Researcher: What surface does this nanobody cover on its target, a DUF4348 domain-containing protein from Flavobacterium?

The target sequence is: MKKIALIVALIITSHCINAQAKSANAEETFTTFFKKFNEDKNFQMSRVVFPLAVKMNNDDFELVDFTITKEKYKTLKLNAQGTSYKQNTVTKNNTVTIQQRGKDNGIFIDYVFEKRKGLWFLKTWIDEST

The starting nanobody is: EVQLVESGGGLVQPGGSLTLSCAASGFTFSSKAKAWYRQAPGKKRELVAAIARNGKTIYMDSVKGRFTISRDNAKNSVYLQMNSLRAEDTAVYYCARFRPPVDFDVSWGQGTLVTVSS

This is the structural model for those sequences.
């Protein structure tokens, strides 16, 4: 009686642990994330850690750190082809970089996304545009 | 707070020249990078040239070698010398503070129209 009940409890516990492990790795691809990121303002805001640290040119055209507060953050839309630039995607294991390069203008921006604990976040962007 | 007034536009033939001027008010003019932007009908406003506080300059590729941006901090003015003008340079030209893509409030002036036509 007691030994049989203990074995059943161990089997049940093992099944719960395995289910949690499986679901943690399958929950968010970059493609699914990026679609929702571009379509839903509230979702986008939830995937930015404020204040957002970015890099941009200062008034001497030197690349410096800058912070963006939640109040000053402007929603990005990175899933539409702009007419003034080309957009490329560079994928690594834990990062995806969306690169925008101007077509006869100074647009030069990298938007860097990072995967943390199975979820994608906007980590930073680096704006060297002129 | 900063008011920018563009002037010097007009009608010119291809290959001609124009000088655009931008007068600004306020003490922050000399401490900021300045730029010329342009907007052709049906197109987005685009950067043409920029000049840093330290005098360093940047030009869009299609105007490099033809246009020269300069500043006179004593007169709170920025200039754009446009040489070898082409039909594709036809646009309204705006003077503004140079800024990163995260836009802090920019007050656009009325601009000055440049028309390049035979």
């Amino acid at each position: 009686m007691k030994k049989i009940a203990l074995i059943v409890a161990l089997i049940i516990t093992s099944h719960c642990i395995n289910a949690q492990a499986k679901s943690a790795n399958a929950e968010e691809t970059f493609t699914t994330f990026f679609k929702k990121f571009n379509e839903d303002k509230n979702f986008q805001m939830s995937r930015v850690v404020f204040p957002l640290a970015v890099k941009m040119n200062n008034d001497d055209f030197e690349l410096v750190d800058f912070t963006i507060t939640k109040e000053k953050y402007k929603t990005l839309k990175l899933n539409a082809q702009g007419t003034s630039y080309k957009q490329n995607t560079v994928t690594k294991n834990n990062t995806v970089t969306i690169q925008q390069r101007g077509k006869d203008n100074g647009i030069f921006i990298d938007y860097v996304f990072e995967k943390r604990k199975g979820l994608w976040f906007l980590k930073t962007w680096i704006d060297e545009s002129t | 707070e900063v008011q920018l007034v563009e002037s010097g536009g007009g009608l010119v033939q291809p290959g001609g020249s124009l000088t655009l001027s931008c007068a600004a008010s306020g003490f922050t003019f000399s401490s900021k990078a300045k730029a010329w932007y342009r907007q052709a009908p049906g197109k987005k406003r685009e950067l043409v040239a920029a000049i840093a506080r330290n005098g360093k300059t940047i030009y869009m590729d299609s105007v490099k070698g033809r246009f020269t941006i300069s500043r006179d901090n004593a007169k709170n003015s920025v200039y754009l010398q446009m040489n070898s003008l082409r039909a594709e340079d036809t646009a309204v030209y705006y003077c503004a503070r140079f800024r990163p893509p995260v836009d802090f409030d920019v007050s656009w002036g009325q601009g000055t129209l440049v028309t390049v036509s035979s």

Modeller: It covers an acidic loop, a neighbouring strand bearing a phenylalanine, and the end of the target chain. The binder's CDR1 and CDR2 loops meet target D59, D60 and F61, while CDR3 reaches target F61, F66, D127 and T130. Numbering is sequential along each chain, not by an antibody scheme. All structures and binding effects here are predictions, so experiments might show something different.

Researcher: How does binding shift, if at all, with P100->I in the binder's CDR3?

Modeller: Predicted binding hardly shifts. Proline only grazes target M56 and D127, and isoleucine just brushes the target stretch from M56 to D59. Binder V102 gains contact with target M56, without evident benefit. The starting sequence remains the working design.

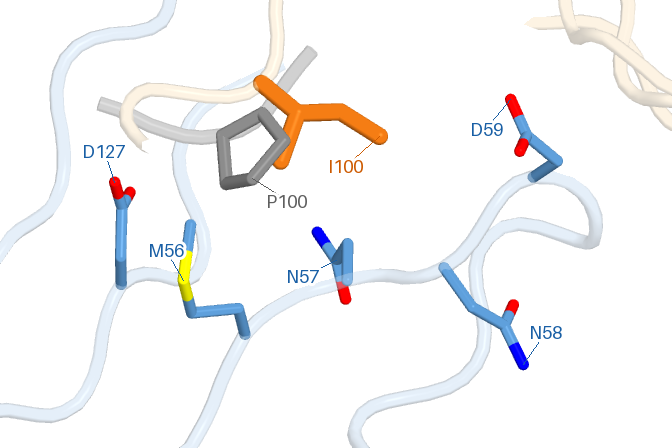
P100->I is shown with the old side chain gray, the new one orange, and target M56, N57, N58, D59 and D127 blue. Only one of the repeated predictions is pictured each time, with dashes for its possible hydrogen bonds; the text counts only contacts that most of the models share.

Researcher: Should I prioritize A52->Q in CDR2?

Modeller: No, predicted binding falls. Alanine sits against target D60 and F61, and with glutamine the binder has no reliable placement. The space is probably too tight for a longer side chain, so alanine stays.

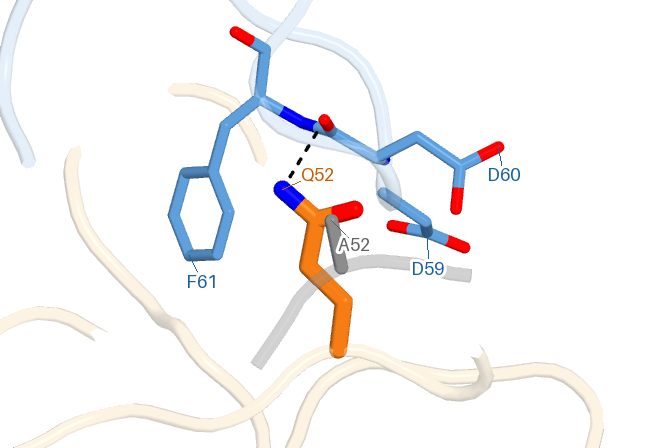
A52->Q is shown with target D59, D60 and F61.

Researcher: Could K32->R and A33->K in CDR1, together with A52->W, cost the binder some grip?

Modeller: Yes, the modelled grip loosens, and none is kept. Originally, binder K32 and A33 lie against target D59, A33 hydrogen-bonds to it through the backbone, and both alanines touch target F61. The variant's position is uncertain. Crowding where the alanines were is plausible, but this trial cannot separate the mutations.

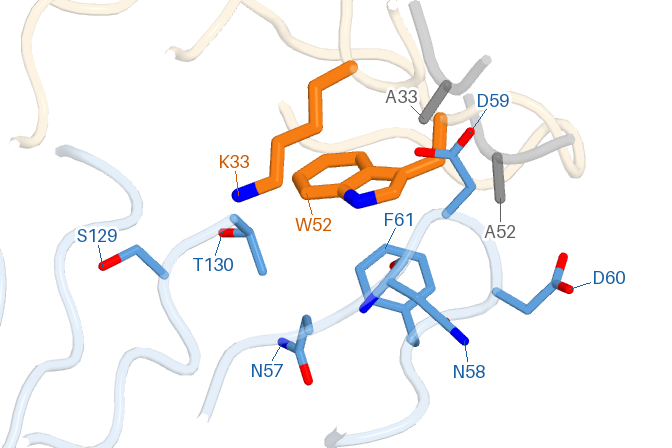
A52->W and A33->K are shown with target N57, N58, D59, D60, F61, S129 and T130.

Researcher: Does binding move with K32->R alone?

Modeller: It stays about level in the prediction. Arginine keeps lysine's contact with target D59 and adds a salt bridge, whose attraction may be offset by the cost of shedding water. The working design is unchanged.

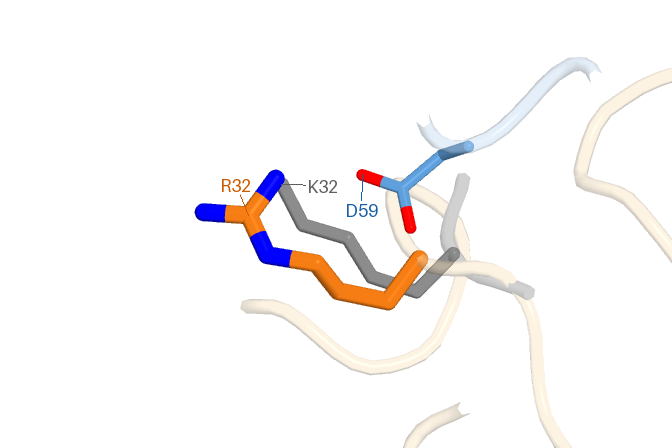
K32->R is shown with target D59.

Researcher: Is the CDR2 combination A50->V, A52->Y and N54->I worth prioritizing?

Modeller: No, set it aside, as computed binding drops. Both alanines touch target F61, while binder N54 rests on target D60 and forms a backbone hydrogen bond to it. No dependable arrangement emerges for the variant. Extra bulk at this close fit could explain that, though no single mutation can be blamed.

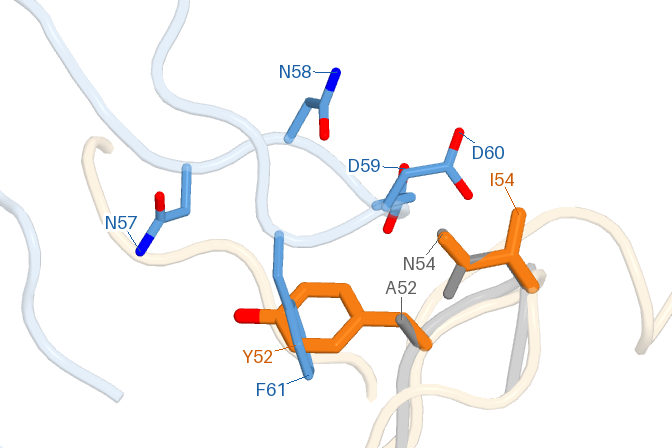
A52->Y and N54->I are overlaid on the earlier pose, with target N57, N58, D59, D60 and F61.

Researcher: Might K32->R, I58->N and F98->W together loosen the hold?

Modeller: No, the predicted hold tightens. Binder R32 forms a salt bridge with target D59. In CDR2, asparagine gives up isoleucine's contact with target F61 but adds a hydrogen bond to target T130. In CDR3, tryptophan keeps phenylalanine's contacts with target F61 and T130, and its broader ring reaches target N57. Since K32->R alone changes little, the gain probably involves one or both of the others. All three enter the working design.

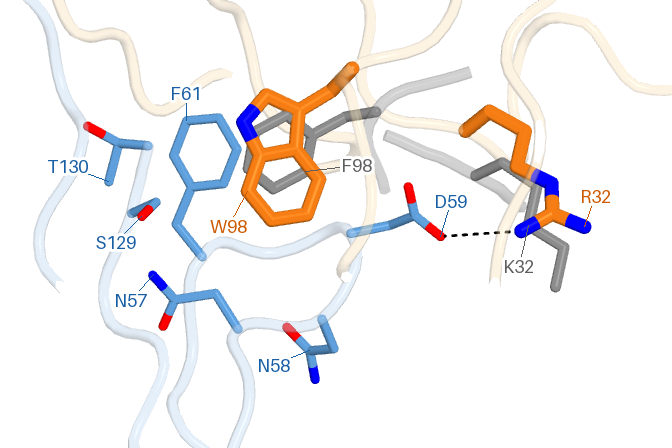
F98->W and K32->R are shown with target N57, N58, D59, F61, S129 and T130.

Researcher: Which way does binding go with A33->Q, N54->H and K56->W?

Modeller: Sharply downward, by prediction, so they are dropped. Binder A33 and N54 hydrogen-bond to target D59 and D60 respectively, and binder K56 lies against target F61. The variant cannot be placed with confidence. Larger side chains may disrupt the fit around the acidic loop.

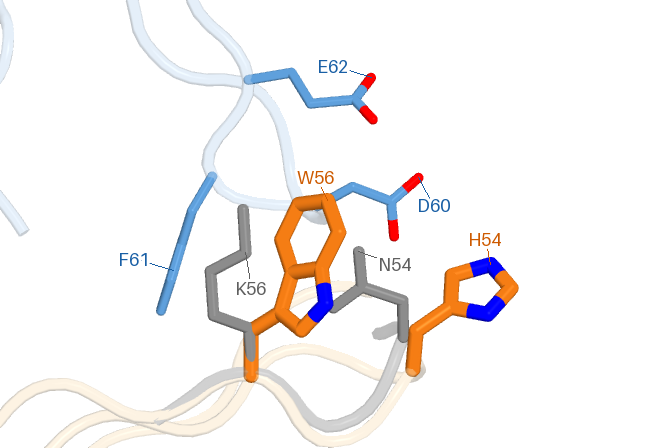
K56->W and N54->H are overlaid on the earlier pose, with target D60, F61 and E62.

Researcher: Should R53->K, N54->Y and W98->T be high on my list?

Modeller: No, expected binding falls steeply. Binder R53 pairs backbone to backbone with target D59 and forms a salt bridge with target D60, which binder N54 also holds. Binder W98 covers target N57, F61 and T130. The variant has no trustworthy pose, perhaps because several supports change at once. The working design stands.

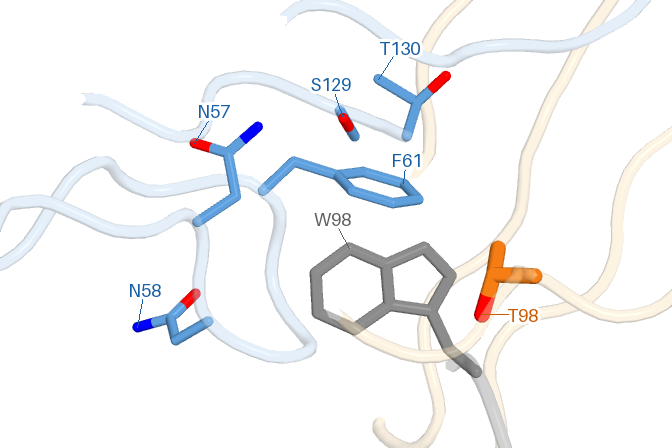
W98->T is shown with target N57, N58, F61, S129 and T130.

Researcher: Could R32->G with A52->I weaken the grip?

Modeller: Yes, the predicted grip weakens greatly, and neither is kept. Glycine cannot make arginine's salt bridge to target D59, and isoleucine adds bulk where alanine meets target D60 and F61. The new contacts are uncertain and the effects inseparable, but the result fits the other losses on enlarging binder A52.

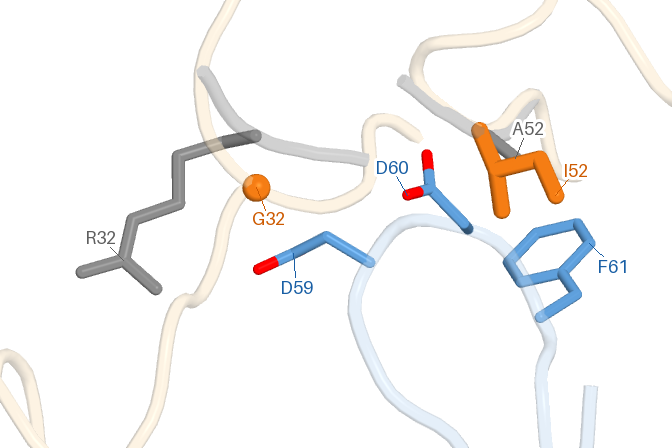
A52->I and R32->G are overlaid on the earlier pose, with target D59, D60 and F61.

Researcher: How does binding respond to the binder mutation N58->R?

Modeller: Computed binding is about the same. Arginine loses asparagine's hydrogen bond to target T130 but lies against both it and target F61, while binder P100 picks up target S129. The exchanges may cancel out. Asparagine stays.

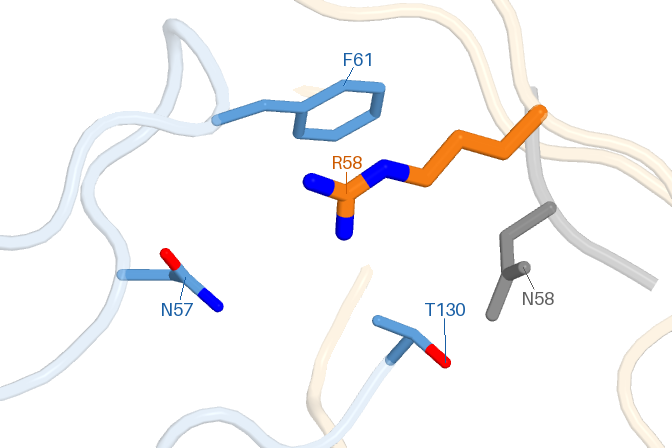
Binder N58->R is shown with target N57, F61 and T130.

Researcher: Does D103->Q in CDR3 deserve priority?

Modeller: Yes, predicted binding rises. Aspartate only skims target K72, whereas glutamine settles against target I68, K74 and W125 and hydrogen-bonds to the backbone of K74. Binder F104 also gains target M56. The longer, neutral amide seems to suit this partly hydrophobic patch, where a charge would be costly to bury. It joins the working design.

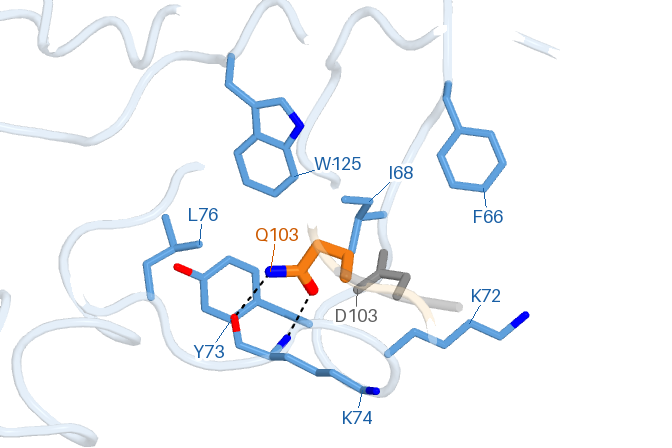
D103->Q is shown with target F66, I68, K72, Y73, K74, L76 and W125.

Researcher: Would S31->Y in CDR1 and I51->L in CDR2 cost any grip?

Modeller: No, the modelled grip stays much as before. Old and new side chains alike scarcely reach the target, at D59 from position 31 and F61 from position 51. Binder R32 loses its salt bridge to target D59, again suggesting that this bridge adds little. Neither mutation is carried forward.

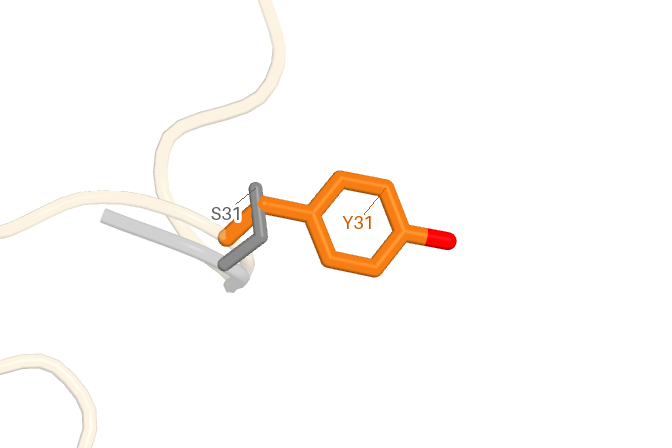
S31->Y is shown with no target residue near enough to draw.

Researcher: What happens to binding with N58->R, P101->H and F104->G in the binder?

Modeller: It shifts downward in the prediction. Arginine trades the hydrogen bond to target T130 for one to target F61's backbone. In CDR3, proline rests on target D127 and S129, whereas histidine meets target I107 and I109 and bonds through its backbone to D127. Glycine loses phenylalanine's packing against target M56 and F66. Binder N54 also loses a hydrogen bond to target D60, and the framework loses contacts with target D104. Removing the ring may contribute, but it is not tested alone. The working design holds.

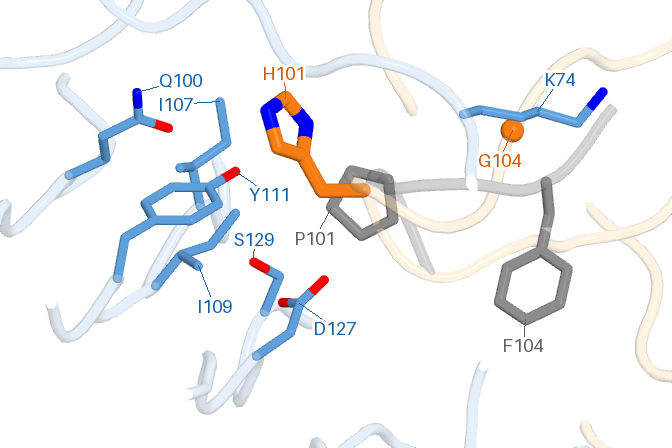
P101->H and F104->G are shown with target K74, Q100, I107, I109, Y111, D127 and S129.

Researcher: Should I favor K34->M with P101->H when choosing what to make?

Modeller: Yes, binding is predicted to rise, and both enter the working design. Where proline touches target D127 and S129, histidine now nestles among target M56, Y111, W125 and D127, hydrogen-bonding to Y111. Binder W98 gains target N58, although binder R97, V102 and Q103 lose interactions with target D59, W125 and I68 respectively. A polar ring plausibly suits this aromatic patch. Neither residue at binder position 34 steadily touches the target, but an indirect contribution remains possible.

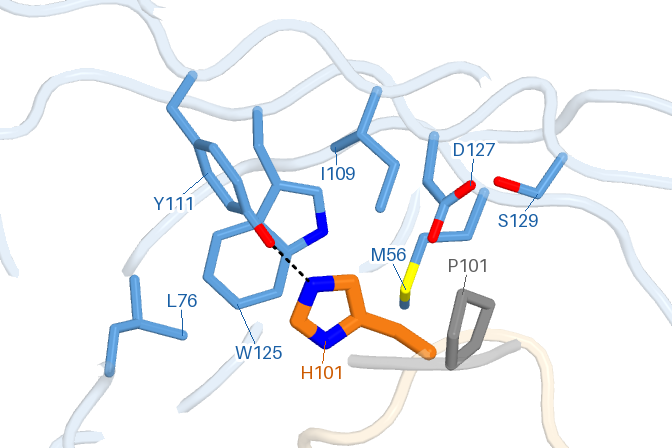
P101->H is shown with target M56, L76, I109, Y111, W125, D127 and S129.

Researcher: Could W98->P cost some of the hold?

Modeller: Yes, the computed hold loosens severely. Tryptophan lies across target N57, N58 and F61, while proline makes no lasting contact. The binder shifts, losing N54's hydrogen bond to target D60 and its own N58's contact with target T130. Framework K44 now meets target T83, and framework E46 approaches the like-charged target D104. Both the missing ring and proline's constrained backbone may matter. Tryptophan stays.

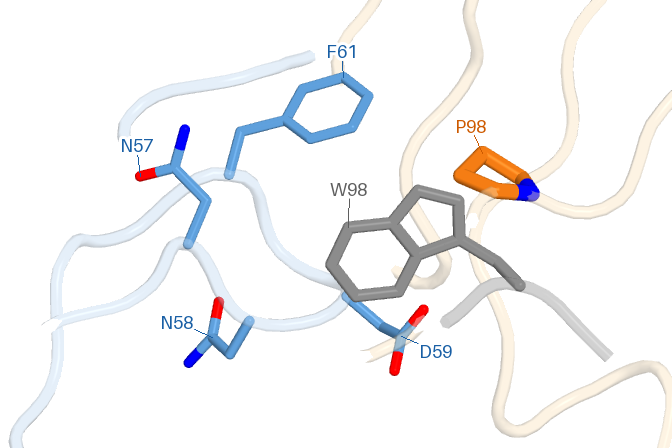
W98->P is shown with target N57, N58, D59 and F61.

Researcher: Which design comes out best overall?

Modeller: The one carrying K32->R, K34->M, I58->N, F98->W, P101->H and D103->Q. It is predicted to bind far better than the start, with moderate confidence in its interface.

Its sequence is: EVQLVESGGGLVQPGGSLTLSCAASGFTFSSRAMAWYRQAPGKKRELVAAIARNGKTNYMDSVKGRFTISRDNAKNSVYLQMNSLRAEDTAVYYCARWRPHVQFDVSWGQGTLVTVSS

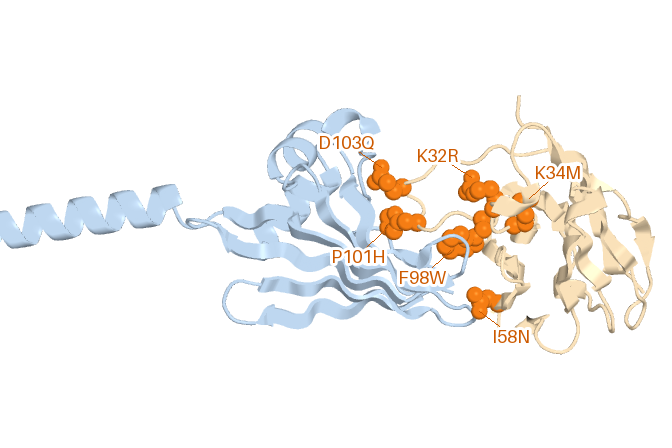
The final complex is shown with the target pale blue, the binder pale orange, and side chains that differ from the start as orange spheres.

Researcher: So what does this target want from a binder?

Modeller: The predictions favor a close fit around target D59, D60 and F61, with small side chains at binder 33, 50 and 52, R53 supplying a salt bridge and N54 a hydrogen bond. Among these, only position 52 is tested alone. They also favor a broad aromatic at binder 98 against target F61, and a neutral amide at binder 103 reaching target K74 and W125. Histidine at binder 101, beside target Y111, is favored in a design that also has M34 and retains F104 against target M56.

They argue against adding bulk beside the acidic loop or removing the ring at binder 98 and, less certainly, at 104. An extra salt bridge from binder 32, or swaps at positions that only graze the target, bring little predicted benefit.